User: The target is a DUF2249 domain-containing protein from unclassified Methanimicrococcus, possibly a single domain of it.

Target sequence: MTEQKIFVELDQNGIKSNFEIDLSKLKTAGDILKELKINEETALLFFKEKPIPFDEKMEKIIEETGIENIHDGDFRILKVIFDE

Starting nanobody, numbered sequentially: EVQLVESGGGLVQPGGSLRLSCAASGRTISDYDMAWFRQAPGQEREFVAGILGGSSALLYADSVRGRFTNSRDNSKNTLYLQMNSLRAEDTAVYYCAAEEGSGPYIMEDPDAYHYWGQGTLVTVSS

Predicted complex (target, then binder):
Amino acid sequence: MTEQKIFVELDQNGIKSNFEIDLSKLKTAGDILKELKINEETALLFFKEKPIPFDEKMEKIIEETGIENIHDGDFRILKVIFDE
Amino acid sequence: EVQLVESGGGLVQPGGSLRLSCAASGRTISDYDMAWFRQAPGQEREFVAGILGGSSALLYADSVRGRFTNSRDNSKNTLYLQMNSLRAEDTAVYYCAAEEGSGPYIMEDPDAYHYWGQGTLVTVSS
Repeated sequence: MTEQKIFVELDQNGIKSNFEIDLSKLKTAGDILKELKINEETALLFFKEKPIPFDEKMEKIIEETGIENIHDGDFRILKVIFDE
Repeated sequence: EVQLVESGGGLVQPGGSLRLSCAASGRTISDYDMAWFRQAPGQEREFVAGILGGSSALLYADSVRGRFTNSRDNSKNTLYLQMNSLRAEDTAVYYCAAEEGSGPYIMEDPDAYHYWGQGTLVTVSS
């Protein structure tokens, strides 16, 4: 079985990092945050420039969009609250 | 305490491949943030690839994306870097680094890591 990956851009105050995450680890969109060890109270999650709720199912996003139409940068996390 | 030992460096022609290993001892590294950095003569250490502790999430420098693959084998307590399509500019001493997980925000910063290996030399030359 070929393992599929998604690419997720993390934006912290203009500093951007592009993570690869194993799609098999993700049941909901919020699982992206869990895989990245990000407190969901401090961040927003976007897909194709639109905010998505954390309980949105990844299967639904993939089925509606088509995996071939999902590109680097389509999933983006914007950190909006910075812990000290 | 964690000890890291890199191996697998050597001389290779452009377009060739090498696989680096970073063997860890002292503690199980599955929950550690792990990264490869490299340093060419006269340059600062440059982030190459990382893997987030307790996760499968991977991060690559843009210069190596698509050519290098970072992986962790928890049963062997070892981090691997598969380097394909090597170029002259990949010539450097490669270092393995580790730190107890602190999240994804500082993985590219060498100052975030307490534990370092001694390095392994990779030379890409015709």

Reply: Every structure and binding outcome here comes from computation rather than measurement.

User: Is L52→R likely to hurt the interaction with the target?

Reply: Yes, it is predicted to hurt. Binder L52, in CDR2, rests against target L36, and with arginine the model finds no reliable placement. A long, charged side chain probably suits this hydrophobic spot poorly. The starting design remains the incumbent.

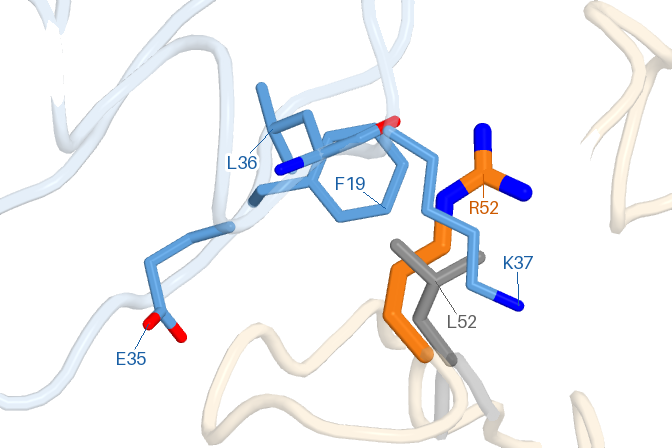
L52→R near target F19, E35, L36 and K37, with the old side chain gray, the new one orange and target residues blue. The close-ups each come from a single predicted structure, whose polar contacts are dashed; the discussion ignores those that don't recur across predictions.

User: What is the expected affinity change for L52→I + G53→K + S56→L?

Reply: A large predicted decrease. In the incumbent, L52 meets target L36, G53 grazes target K37, and S56 hydrogen-bonds to target E35. The variant has no convincing binding mode. Lysine beside K37 could be repulsive, but the three edits cannot be separated.

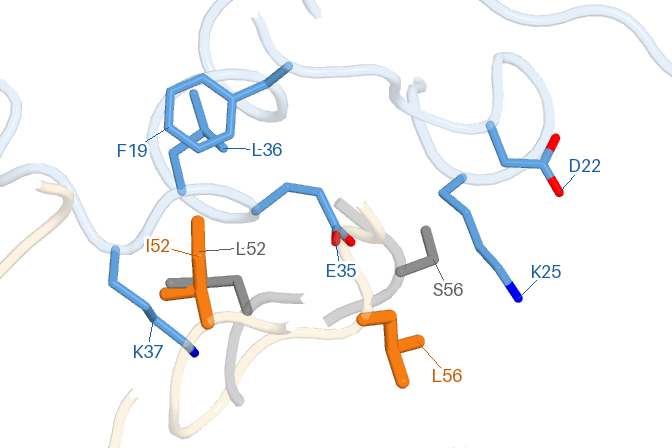
L52→I and S56→L near target F19, K25, E35 and L36.

User: Say we engineer E108→S into the binder. Gain, loss, or no real change?

Reply: A predicted gain. This CDR3 glutamate hydrogen-bonds to target S17, whereas serine makes no lasting contact, and binder P104 also loses target L36. The contacts do not explain the improvement. The variant becomes the incumbent.

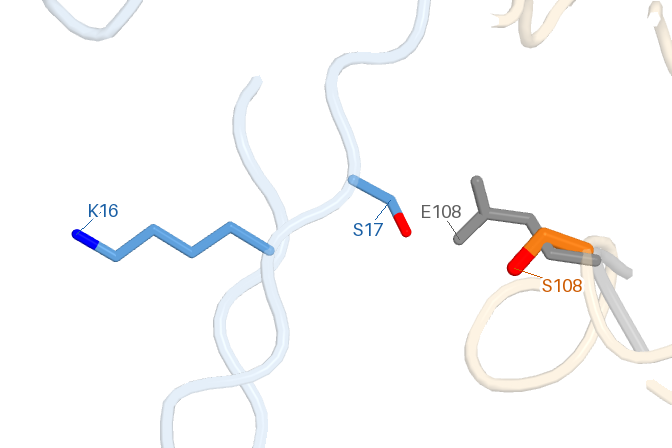
E108→S beside target K16 and S17.

User: What does S55→T + L58→A + Y105→E do to binding?

Reply: It weakens predicted binding. T55 keeps the hydrogen bond to the backbone of target E35, trading the side-chain bond for packing against E35 and K37. A58 retains the backbone bond to target E20. In CDR3, E105 forms a salt bridge with target K79 but gives up tyrosine's contacts with L10 and I38. Binder M107 also leaves target F19. No single edit can be blamed from this step.

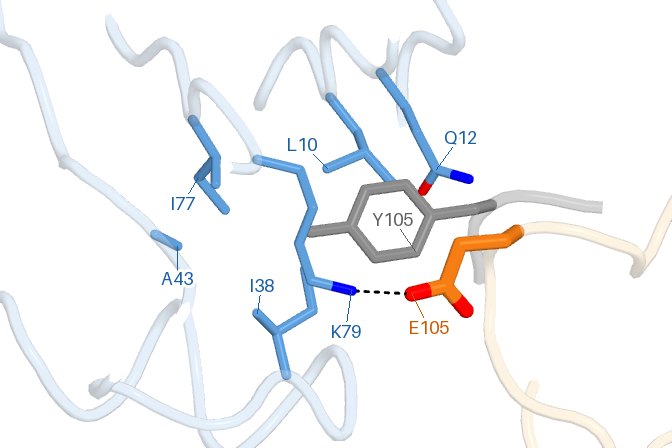
Y105→E among target L10, Q12, I38 and K79.

User: Evaluate the effect of Y105→E alone on affinity.

Reply: Predicted affinity decreases. Tyrosine lies against target L10, Q12, I38 and K79, while glutamate keeps only Q12 and a salt bridge to K79. The ion pair probably cannot repay the cost of putting a charge beside hydrophobic L10 and I38.

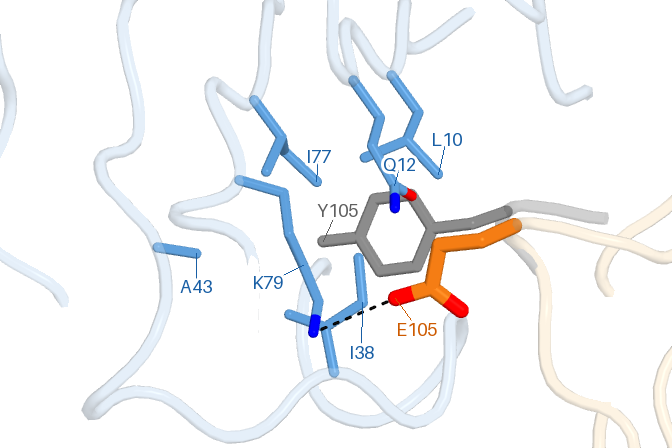
Y105→E with target L10, I38, I77 and K79.

User: Is S55→P a help, a hindrance, or neither?

Reply: A hindrance, by prediction. Serine's two hydrogen bonds to target E35 give way to packing on E35 and K37 and a backbone bond to target K25. Binder L52 and G101 gain contact with K37, but binder P104 loses target L10, F19 and I38. Proline, rigid and lacking a backbone NH, may shift CDR2 enough to unseat CDR3.

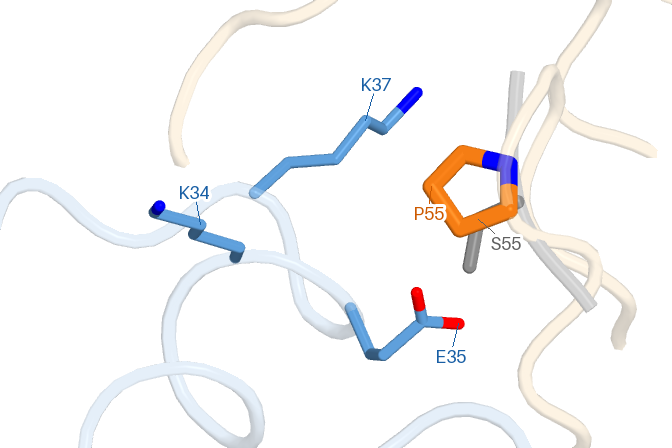
S55→P beside target K34, E35 and K37.

User: Would S56→F harm the interaction?

Reply: No, the predicted interaction stays about the same. Serine bonds to target E35 through both backbone and side chain, whereas phenylalanine only brushes target E20, K25 and E35. Binder S55 loses a bond to E35 too. The contacts do not show why this is tolerated. The incumbent keeps S56.

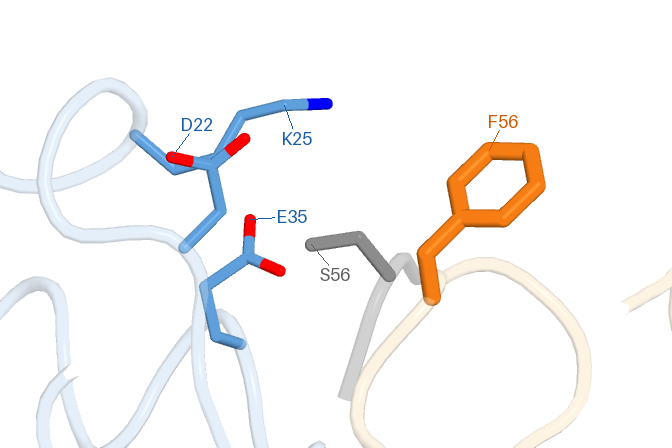
S56→F near target D22, K25 and E35.

User: How is affinity expected to change with S55→Y + P104→W + Y105→E?

Reply: It is expected to fall sharply. No dependable complex emerges to replace S55's bonds to target E35 or the packing of P104 and Y105 around target L10 and I38. Two much larger rings may crowd the interface, and Y105→E is already unfavorable alone.

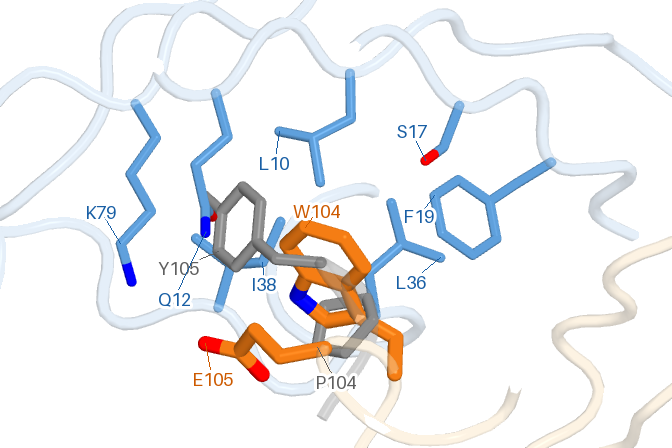
P104→W and Y105→E near target L10, F19, I38 and K79.

User: Suppose we introduce A57→G + L58→H + L59→G. Gain, loss, or no real change?

Reply: A large predicted loss. This CDR2 stretch follows a target strand: A57 lightly touches F19 through I21, L58 pairs backbones with E20, and L59 covers S17, N18 and F19. The variant cannot be placed with confidence. Two glycines may loosen the segment while removing its packing.

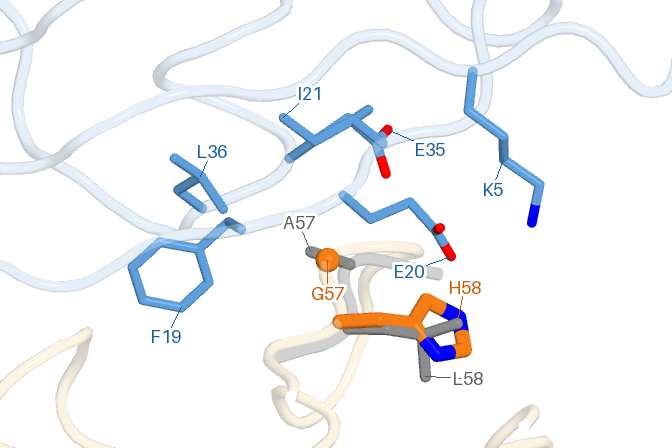
A57→G and L58→H near target F19, E20 and I21.

User: What happens to binding with L52→M + S55→N + Y105→D?

Reply: Predicted binding weakens greatly, with no trustworthy pose. Three sites change together: L52 against target F19 and L36, S55 at target E35, and Y105 by target L10 and I38. Aspartate may share glutamate's difficulty at 105, though its contribution is not isolated.

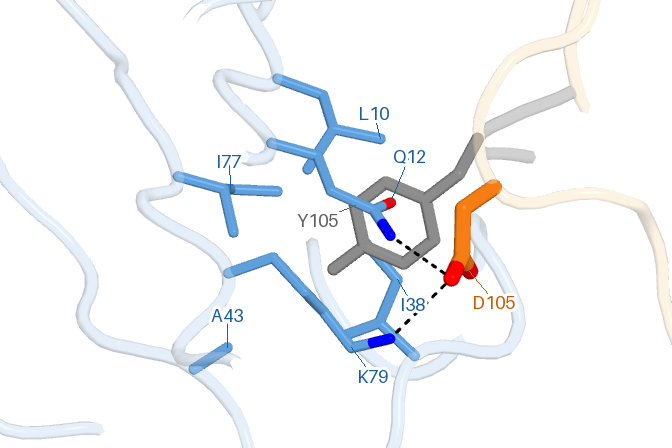
Y105→D among target L10, Q12, I38 and K79.

User: Assess the effect of S55→T + L58→T + Y105→E on affinity.

Reply: Computed affinity decreases. T55 again holds the backbone of target E35 and leans on K37. T58 preserves the bond to target E20, which needs only main-chain atoms. E105 again exchanges hydrophobic contacts for a salt bridge to target K79, and that edit could account for the decline by itself.

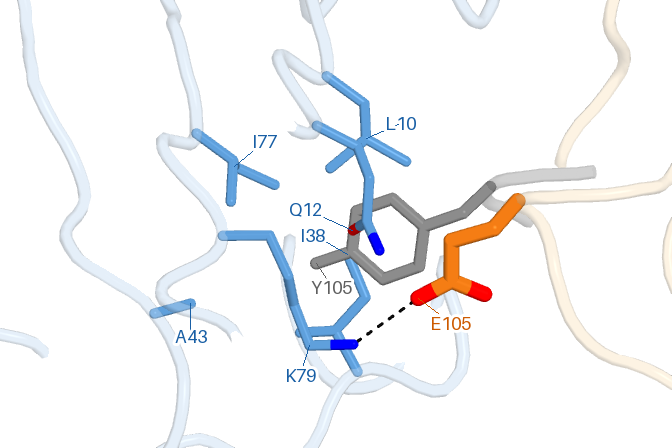
Y105→E facing target L10, Q12, I38 and K79.

User: What is your verdict on L58→F + L59→W + Y105→D?

Reply: A major predicted hindrance. The incumbent's L58 and L59 line target S17 through E20, and Y105 reaches target L10 and I38, but the variant yields no credible arrangement. Bulk along the strand, the acid at 105, or both could be responsible.

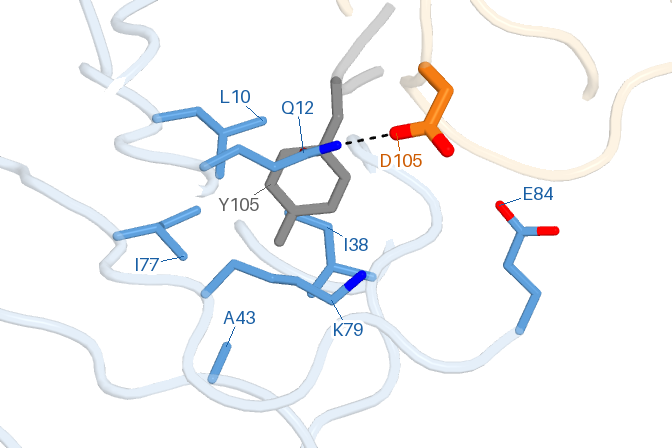
Y105→D near target L10, I38, K79 and E84.

User: Is S56→Q likely to hurt the interaction?

Reply: Yes, it is predicted to hurt badly. Serine's bonds to target E35 give way to an unresolved binding mode. Glutamine can also hydrogen-bond, so polarity alone seems insufficient, and size is no simple explanation when phenylalanine is tolerated.

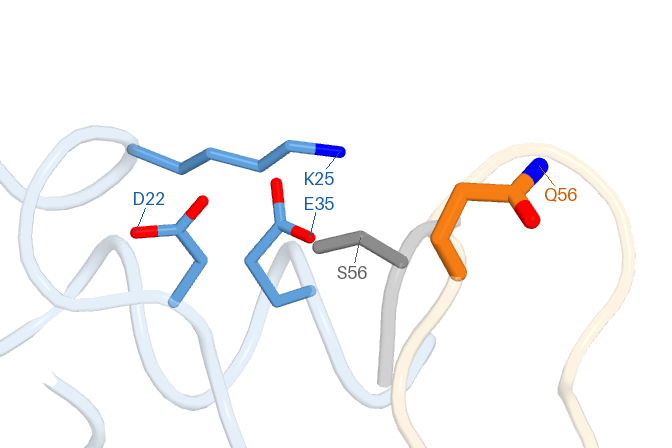
S56→Q near target D22, K25 and E35.

User: What affinity change is expected for Y105→V?

Reply: None to speak of in the prediction. Valine only skims target Q12, giving up L10, I38 and K79, and binder P104 loses target L10 and F19. New contacts, binder S56 with target K25 and binder I106 with Q12, may compensate. This suggests glutamate's problem is its charge more than the missing ring. The incumbent keeps Y105.

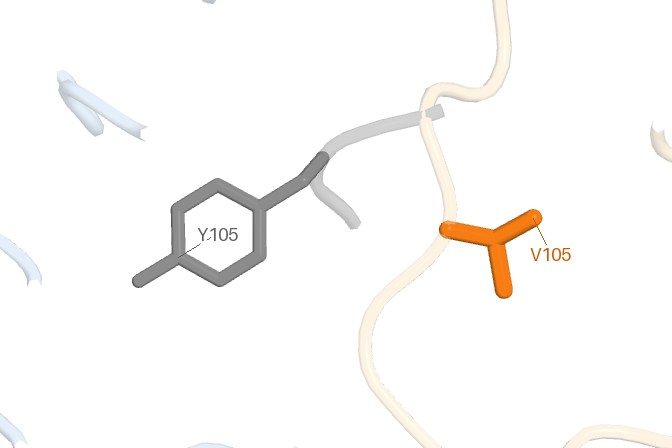
Y105→V, with the old binder laid onto the new pose and no target residue close enough to draw.

User: Say we put in S56→D. Gain, loss, or no real change?

Reply: A large predicted loss, with no reliable complex. Aspartate replaces a hydroxyl that bonds to target E35 with a negative charge, and target D22 is nearby. Repulsion is plausible, though it cannot explain the similar result with neutral glutamine.

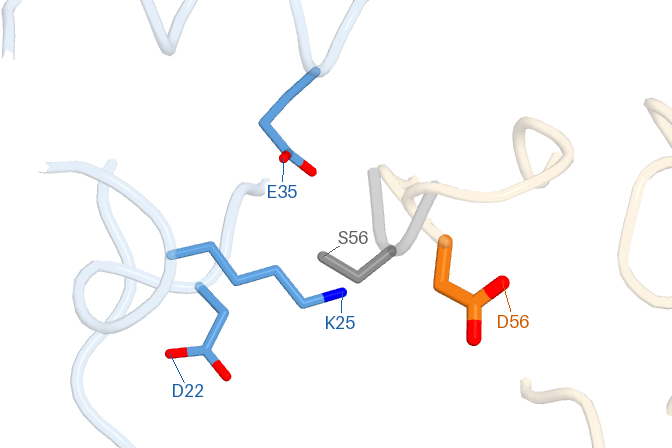
S56→D beside target D22, K25 and E35.

User: What does S55→T + S102→G + S108→P do to binding?

Reply: It strengthens predicted binding. T55 keeps the bond to the backbone of target E35 and replaces the side-chain bond with packing on E35 and K37, while binder L52 also gains K37. Position 102 has no stable target contact before or after, and P108 just grazes target S17. Added packing or a changed CDR3 shape may help, but no edit earns the credit alone. All three enter the incumbent.

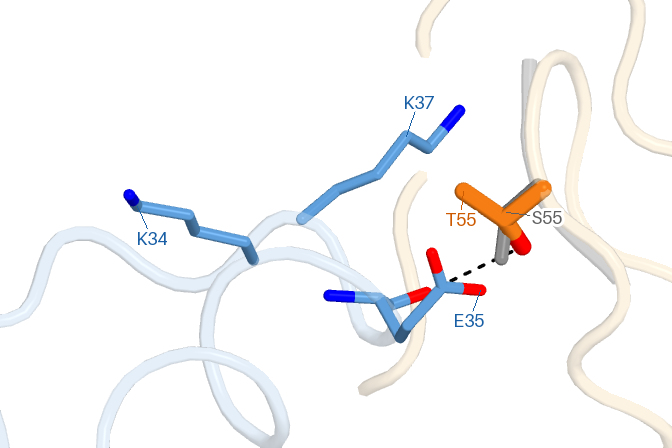
S55→T beside target K34, E35 and K37.

User: Evaluate the effect of S56→I on affinity.

Reply: Modelled affinity decreases. Isoleucine loses both bonds to target E35 and sits against target D22, while packing on target E20 passes from binder Y60 to L58. A branched hydrophobe may fit these acidic surroundings poorly. The lost bonds are unlikely to be the whole reason, since phenylalanine loses them too.

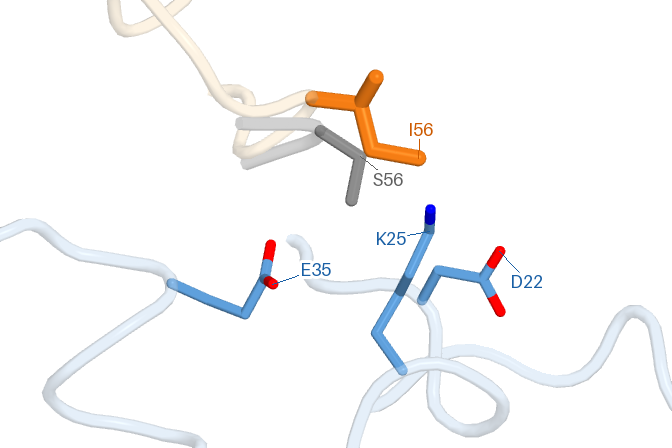
S56→I near target D22, K25 and E35.

User: Would L58→F + L59→Y + P104→F be a help, a hindrance, or neither?

Reply: A strong predicted hindrance. F58 keeps the backbone bond to target E20, but Y59 retains only F19 of leucine's three partners. F104 leaves target L10 and F19 for K37, I38 and N39. Binder Y60 and D62 gain hydrogen bonds along target N18 and E20, yet L52 loses F19 and T55 loses its bond to E35. Together, the rings seem to displace the binder from its hydrophobic footing.

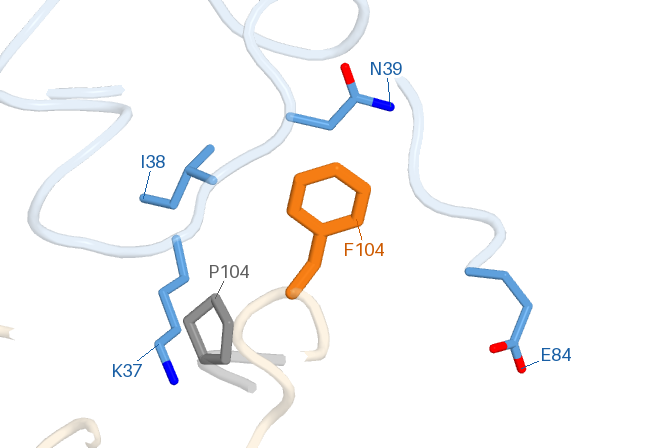
P104→F near target K37, I38 and N39, with the old binder laid onto the new pose.

User: Is G53→D + L59→N + P104→R likely to hurt?

Reply: Yes, severely, according to the prediction, which settles on no convincing pose. In the incumbent, G53's backbone bonds to target K37, and L59 and P104 both meet target F19. Polar or charged replacements probably suit that hydrophobic surface poorly, though their separate effects are unknown.

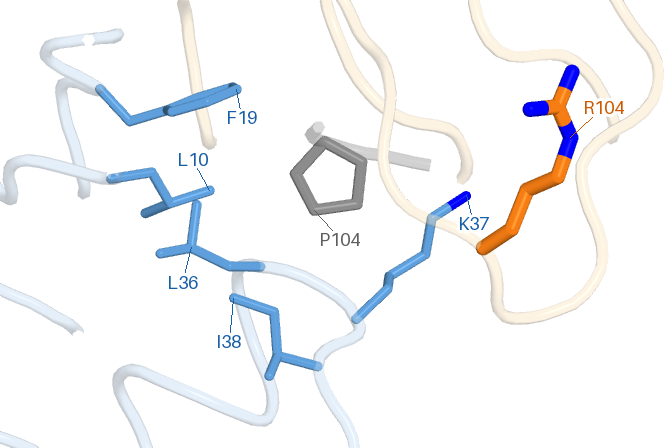
P104→R near target L10, F19, K37 and I38, with the variant laid onto the earlier design's pose.

User: Which design is best overall, and what does this target want?

Reply: The best carries S55→T + S102→G + E108→P relative to the start. Its predicted binding is far better, and its modelled interface is moderately confident.

Final sequence: EVQLVESGGGLVQPGGSLRLSCAASGRTISDYDMAWFRQAPGQEREFVAGILGGTSALLYADSVRGRFTNSRDNSKNTLYLQMNSLRAEDTAVYYCAAEEGGGPYIMPDPDAYHYWGQGTLVTVSS

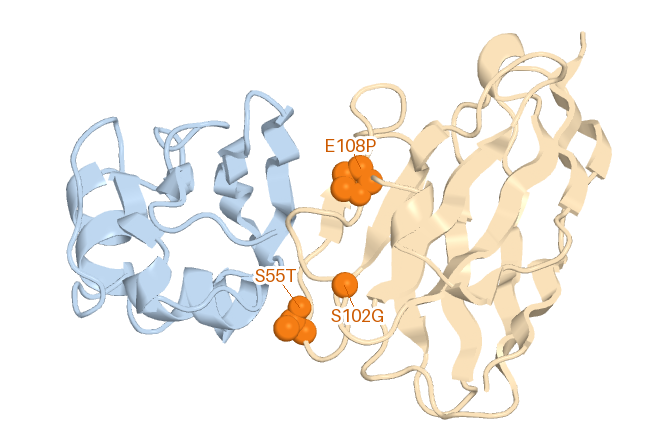
The whole final complex, with the target pale blue, the binder pale orange and side chains that differ from the start as orange spheres.

The predictions favor modestly sized hydrophobic side chains over target L10, F19, L36 and I38, supplied by binder L52, L59, P104 and M107. Position 105 favors an uncharged residue, with tyrosine and valine faring alike. Position 58 pairs backbones with target E20, a bond that survives several side chains.

Around target E35 and K37, the favored design has glycine at 53 and small hydroxyl residues at 55 and 56, although phenylalanine is tolerated at 56. Salt bridges from binder D33 to target K37 and binder R65 to target D72 complete the interface. Position 108 does better without its glutamate.

The predictions disfavor arginine at 52, proline at 55, glutamate at 105, and glutamine, aspartate or isoleucine at 56. Large rings or polar replacements at 59 and 104 also fare badly, though only combined edits test them.